Interviewer: The target is a Fido domain-containing protein from Fusobacterium: MDYQLKNSNSDGEKLKIILEYHIKFERIHPFSDGNGRTGRLIMLALMLENNLTPFVITVENKAKYMDILRNQDIESFVGLVEPLMEEEKKRIIAFKKLSNLQI

The starting design is a 73-residue minibinder: SEESEEIIDEALRGIIDELEARGDDDDESVIKLLRPIGKILLRRVDNGIVSPEEAVVNIRLIGQWVLEDDDDD

Here is the predicted structure of the unmutated complex.
Amino acid sequence: MDYQLKNSNSDGEKLKIILEYHIKFERIHPFSDGNGRTGRLIMLALMLENNLTPFVITVENKAKYMDILRNQDIESFVGLVEPLMEEEKKRIIAFKKLSNLQI
Amino acid sequence: SEESEEIIDEALRGIIDELEARGDDDDESVIKLLRPIGKILLRRVDNGIVSPEEAVVNIRLIGQWVLEDDDDD
């Protein structure tokens, strides 16, 4: 996987590779440490290493996320994640503006 | 740099300390992952890819994931 990312392509292609890995990880390791936080942190680390803005699964999207994992639905996963990444980008920009306004 | 490392380490320590205080065995693997993630963030800051402020925002997002747990409810 890391090899694919190093030779990879657009941010969209990198994201899809990372999300596919996450789906497979959660399916192969259902009892890895008893929770899904490990897989989500690995996904976050991969996103950071590849210059992708990380995201969080909000409460209202949790059922959809679980369906995506159950159905291995990579296209829906991309569709869920991309808007969440954009919201996080907006939050970062807003945070930087507040930091610059404080004297 | 040392300044950037201290900022990142302090933010992560708060999360790690809270997880350790809970005493939940399931948190051990999460705690182990936070350290390499901190190194990734420091490298990105030192290489000018992100600002220290952005790295702190990333860390706060991480805290939401790990402290707000919901094991799969």

Where do they meet?

Designer: On a mostly helical surface. The binder's second helix lies along the target's Leu41 and Leu48. Its third helix covers the target's Pro54, Phe55 and Val56 loop and reaches Ile92 and Phe95, while its acidic tail approaches the target's Arg40 and Lys62. All structures and binding effects here are computed, not measured.

Interviewer: Should I prioritize D27L/L33Q/R44Y/L61F?

Designer: No, predicted binding falls sharply, and no reliable pose emerges. The mutations remove the binder's Asp27, which pairs with target Arg37, and Arg44, which hydrogen-bonds to target Leu48 and Asn51. They also replace two packing leucines, so blame cannot be assigned.

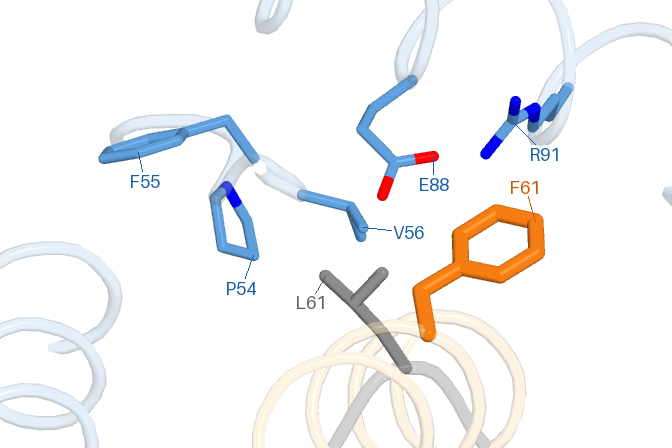
L61F is shown near target Pro54, Phe55, Val56 and Glu88, with the old side chain gray, the new orange and target residues blue. The close-ups each come from a single predicted structure, whose polar contacts are dashed; a bond that most other predictions lack is treated as absent in the text.

Interviewer: Is it fair to say D25P outperforms the incumbent, our best design so far?

Designer: No, predicted performance is on par. Neither aspartate nor proline at this second-helix position steadily touches the target.

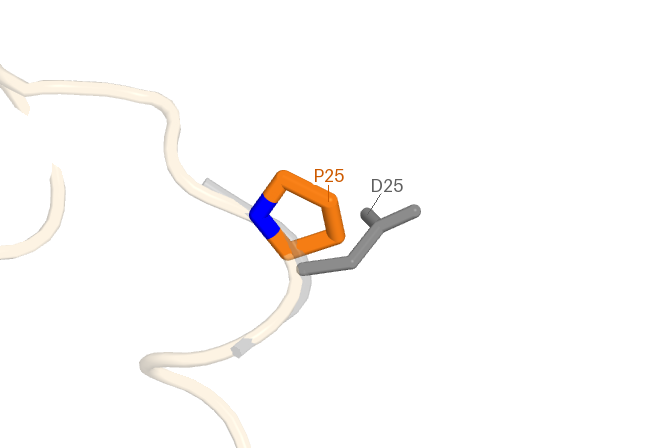
D25P is shown, with no target residue close enough to draw.

Interviewer: Could L61R cost the binder some grip?

Designer: No, the modelled grip stays about the same. This third-helix arginine forms a salt bridge with target Glu88, but gives up leucine's packing on Pro54 and Phe55 and sits near the positive Arg91. Gains and losses may cancel, and the starting design stays.

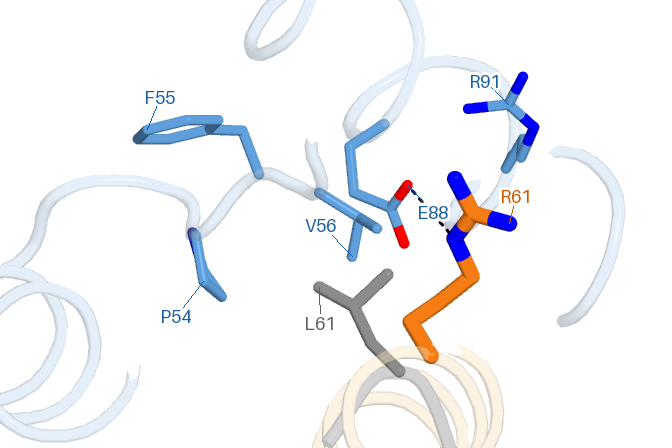
L61R is shown near target Phe55, Val56, Glu88 and Arg91.

Interviewer: With S29D/V57L/V66A, would binding suffer?

Designer: No, it is predicted to improve, making this the incumbent. The binder's Leu57 meets target Ile92 and Phe95 as valine does, perhaps filling the space better. Ala66 keeps a backbone hydrogen bond to target Arg37 but loses Leu41, and position 29 remains peripheral. The contacts don't reveal which mutation helps.

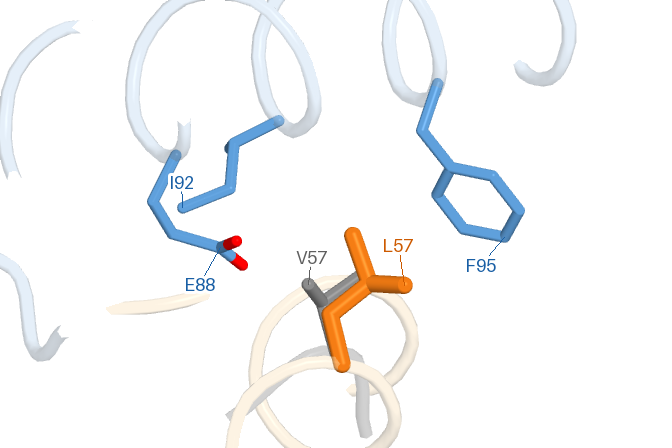
V57L is shown beside target Glu88, Ile92 and Phe95.

Interviewer: Would S51A/D70E/D72N compromise the hold?

Designer: Unlikely; the predicted hold is similar, so the incumbent stays. The binder's loop positions 51 and 72 only graze the target to begin with. Position 70 loses its salt bridge to target Arg40, suggesting that link is dispensable here.

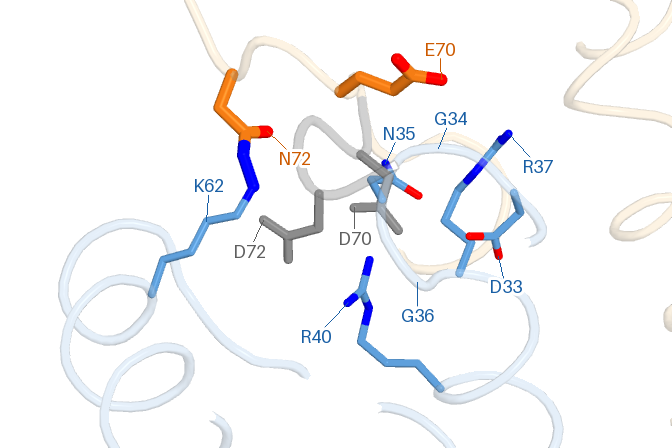
D70E and D72N are shown with target Asp33, Asn35, Arg40 and Lys62.

Interviewer: Does D26S/L41Y/E54M/L57M outperform the incumbent?

Designer: No, it underperforms badly in the predictions. The binder's Met57 loses steady contact with target Ile92 and Phe95, and Met54 cannot keep glutamate's salt bridge to Lys96. Ser26 loosens from target Asp33, while Tyr41 still meets target Leu48. The third helix's losses are plausible culprits.

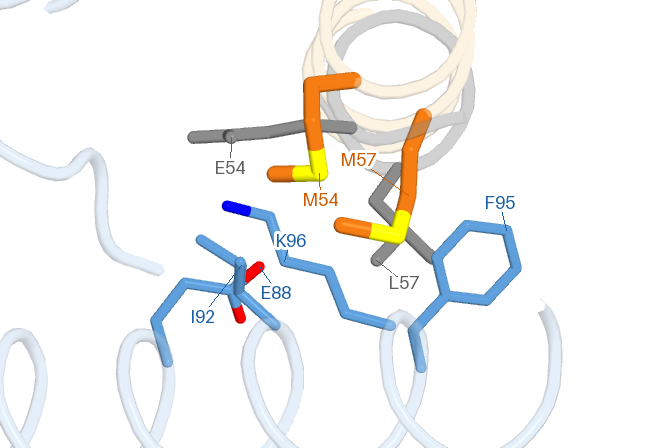
E54M and L57M are shown near target Ile92, Phe95 and Lys96.

Interviewer: Should I prioritize L61R on the present incumbent?

Designer: No, predicted binding falls. Arginine again trades the target's Pro54 and Phe55 for a Glu88 salt bridge near Arg91. The contacts don't clearly explain why a previously neutral trade now hurts, but the background evidently matters.

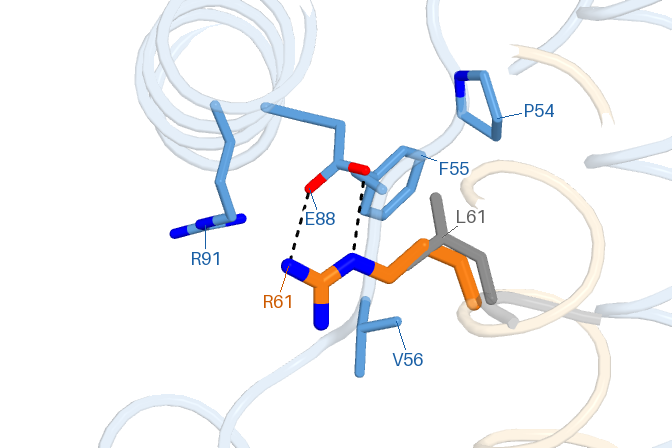
L61R is shown with target Pro54, Phe55, Glu88 and Arg91.

Interviewer: Can we say D26I/I37F/L61I beats the incumbent?

Designer: No, it is predicted to underperform. The binder's Phe37 adds contacts with target Leu44 and Leu48, but Ile61 loses Phe55 and Ile26 shifts from Asp33 to Gly34. The binder's Leu33 and Glu68 also release target Ile42 and Arg40, so the extra bulk may disturb the fit.

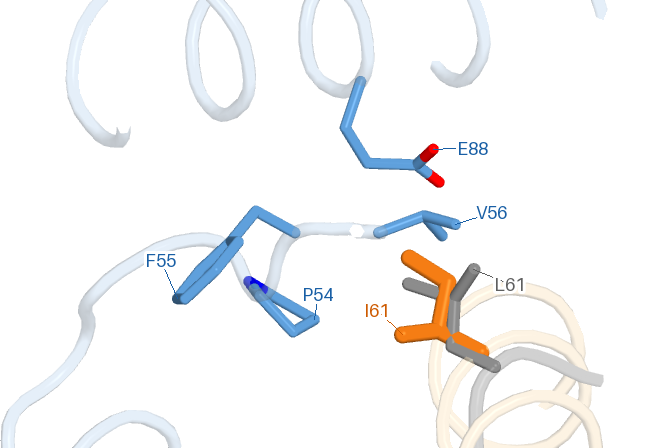
L61I is shown beside target Pro54, Phe55, Val56 and Glu88.

Interviewer: Could R44F/E54V/L61A/E68R loosen the grip?

Designer: Yes, the predicted grip loosens greatly, leaving no trustworthy pose. The binder loses Arg44's hydrogen-bonding side chain, most of Leu61's bulk, and the glutamates paired with target Lys96 and Arg40. Any of these could matter.

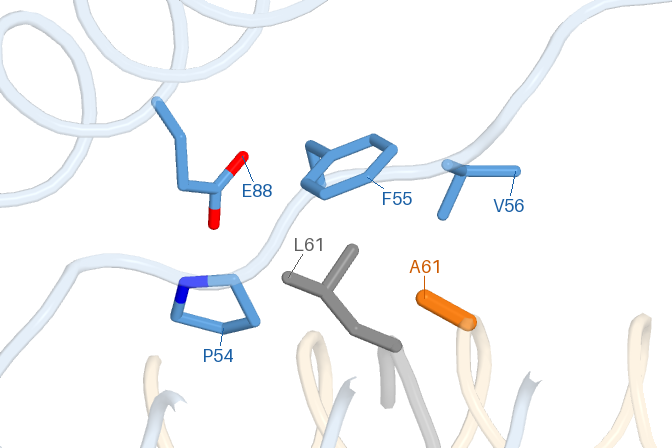
L61A is shown near target Pro54, Phe55, Val56 and Glu88.

Interviewer: Would binding suffer with L19F/L61K/D72E?

Designer: Yes, severely, by prediction. The binder's Lys61 gives up target Pro54 and Phe55 and nears Arg91, without arginine's salt bridge to Glu88. Its Leu57 also loses target Ile92, and Trp65 its hydrogen bond to Phe55. Positions 19 and 72 stay marginal, so lysine is the suspect, though not isolated.

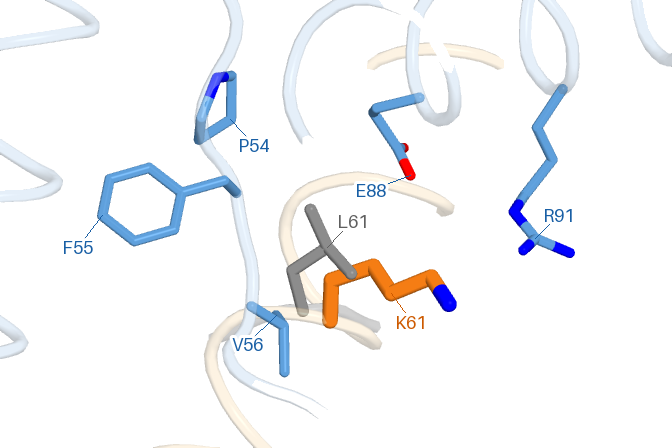
L61K is shown with target Val56, Glu88 and Arg91.

Interviewer: Is R44K/L57F/N58H/L61R likely to compromise the hold?

Designer: Unlikely; the modelled hold tightens, and this candidate becomes the incumbent. The binder's Phe57 extends beyond target Ile92 and Phe95 to Glu88 and Arg91. His58 settles against target Leu48 and Pro54, Arg61 pairs with Glu88, and Lys44 preserves arginine's hydrogen bonds. Since L61R alone brings no predicted gain, the new rings may supply packing that it lacks.

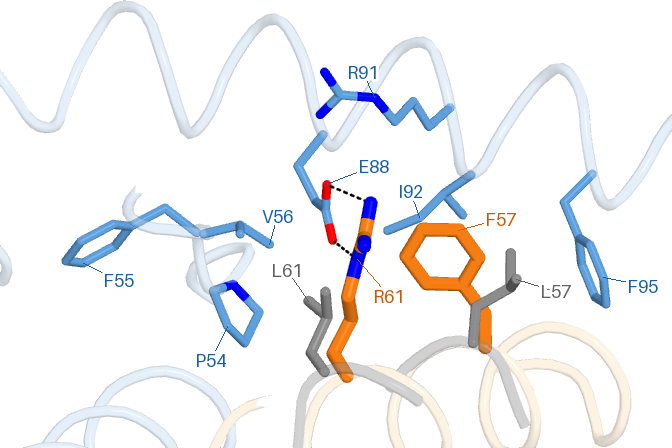
L61R and L57F are shown with target Glu88, Arg91, Ile92 and Phe95.

Interviewer: Does L33A/F57L/D69E outperform that incumbent?

Designer: No, they are predicted to perform alike, so nothing carries forward. The binder's Ala33 keeps only target Leu41, and Leu57 only Phe95. Its Leu34 gains target Leu41 and Glu69 reaches Arg37, perhaps compensating. Phe57 apparently isn't indispensable.

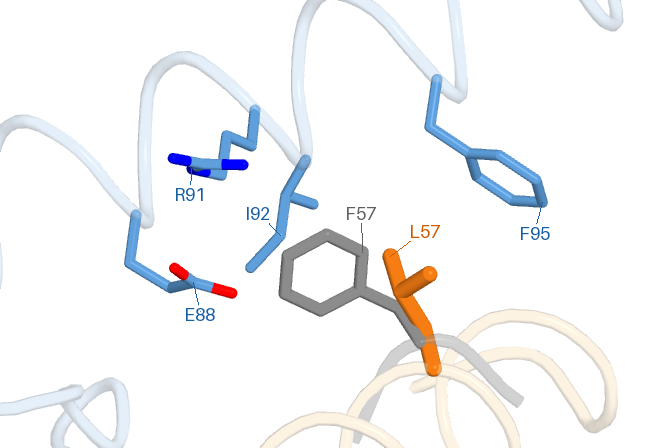
F57L is shown near target Arg91, Ile92 and Phe95.

Interviewer: Should I prioritize L19F/E53H/F57L/R61L?

Designer: No, predicted binding drops steeply. The binder's Leu61 regains target Pro54 and Phe55 but forfeits the Glu88 salt bridge. Leu57 loses target Glu88 and Arg91, His53 loses Ser99, and Phe19 remains marginal. Both leucines appear in well-performing candidates, so the combination or the other mutations may be responsible.

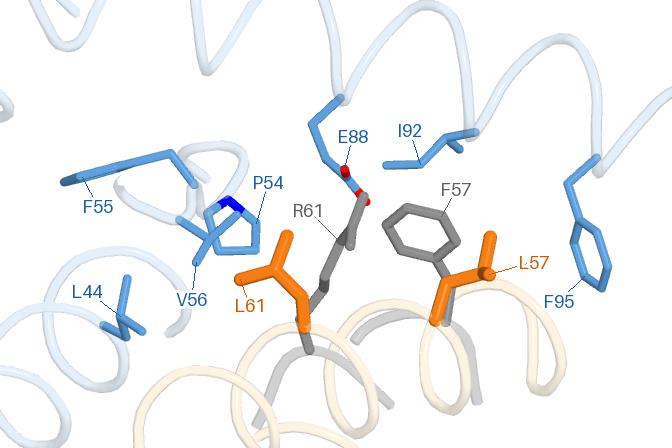
R61L and F57L are shown with target Phe55, Glu88, Ile92 and Phe95.

Interviewer: Is it fair to say E53L outperforms the incumbent?

Designer: Yes, it does in the predictions, and it takes over. This third-helix position touches target Phe95 and Ser99 either way, but a hydrophobic leucine probably suits the aromatic ring better than a charged glutamate. Farther along, the binder's Trp65 gains target Tyr65, and Ala66 moves its backbone hydrogen bond from Arg37 to Arg40.

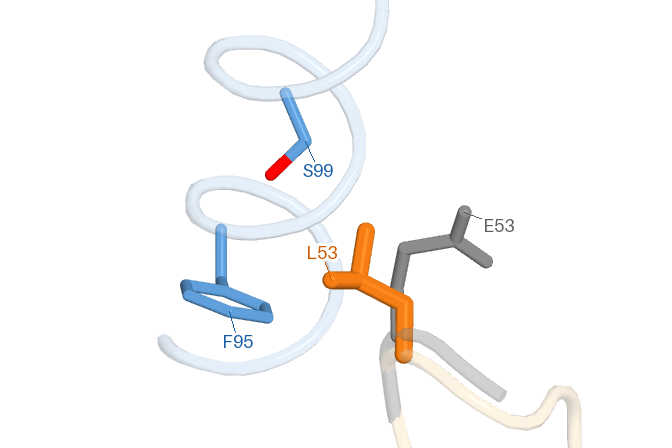
E53L is shown beside target Phe95 and Ser99.

Interviewer: Could D69E cost some grip?

Designer: Yes, the predicted grip loosens. The longer tail residue switches its salt bridging from target Arg37 to Arg40 and Lys62, while the binder's Trp65 loses target Met43, Phe55 and Ile57. That lost packing may outweigh the new charge pairs here, although an earlier combination tolerates this mutation.

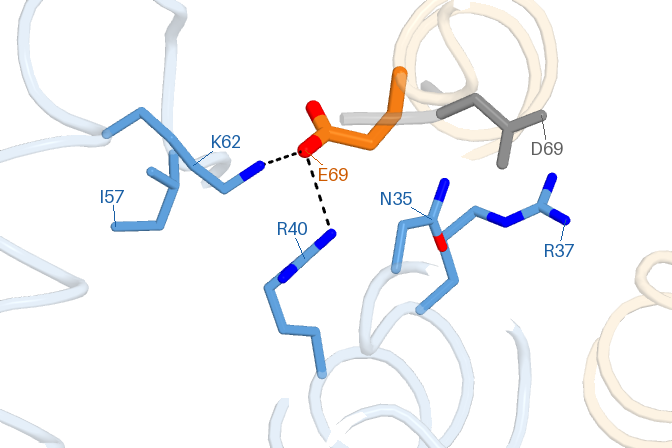
D69E is shown near target Arg37, Arg40 and Lys62, with the old binder laid onto the new pose.

Interviewer: With D26R/I62Y/A66D/E68D, would binding suffer?

Designer: Yes, predicted binding suffers greatly. The binder's Tyr62 packs against target Leu41, Leu44, Leu48 and Pro54, but Asp66 and Asp68 lose steady contact, including backbone hydrogen bonds to Arg40. Arg26 brings positive charge near target Arg37, and Trp65 loses target Met43, Phe55 and Tyr65. The added packing seems unable to offset all that.

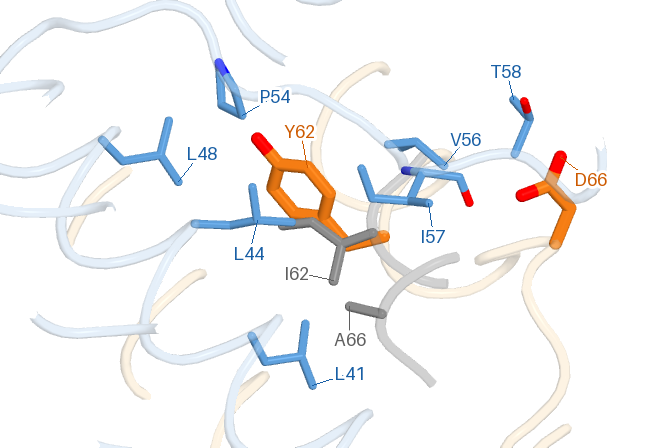
I62Y and A66D are shown with target Leu41, Leu44, Leu48 and Pro54.

Interviewer: Which design is best overall?

Designer: The one carrying S29D/R44K/E53L/V57F/N58H/L61R/V66A. It has a confidently modelled interface and is predicted to bind far better than the start: SEESEEIIDEALRGIIDELEARGDDDDEDVIKLLRPIGKILLRKVDNGIVSPLEAVFHIRRIGQWALEDDDDD

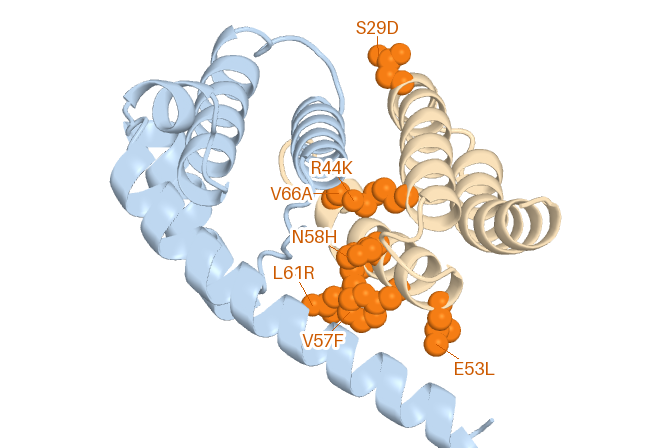
The final complex shows the target in pale blue, the binder in pale orange and side chains differing from the start as orange spheres.

Interviewer: What does this target want from a binder?

Designer: The predictions favor hydrophobic coverage bordered by polar links. On the binder's third helix, they favor leucine at 53 and phenylalanine or leucine at 57 against target Phe95. Arg61 pairs well with target Glu88 when accompanied by Phe57 and His58, and Glu54 pairs with Lys96. Trp65, never mutated, spans target Met43, Phe55 and Ile57, beside a small Ala66.

On the second helix, the favored designs keep aliphatic residues at 30, 37, 40 and 41 against the target's stretch from Leu41 to Leu48, plus lysine or arginine at 44 for hydrogen bonding. Binder Asp27 and the acidic tail complement target Arg37, Arg40 and Lys62.

The predictions discourage changes that unseat Trp65. Aromatics at 44, lysine at 61 and aspartate at 66 also look risky, though they appear only in combinations. Extra contacts alone do not ensure better predicted binding.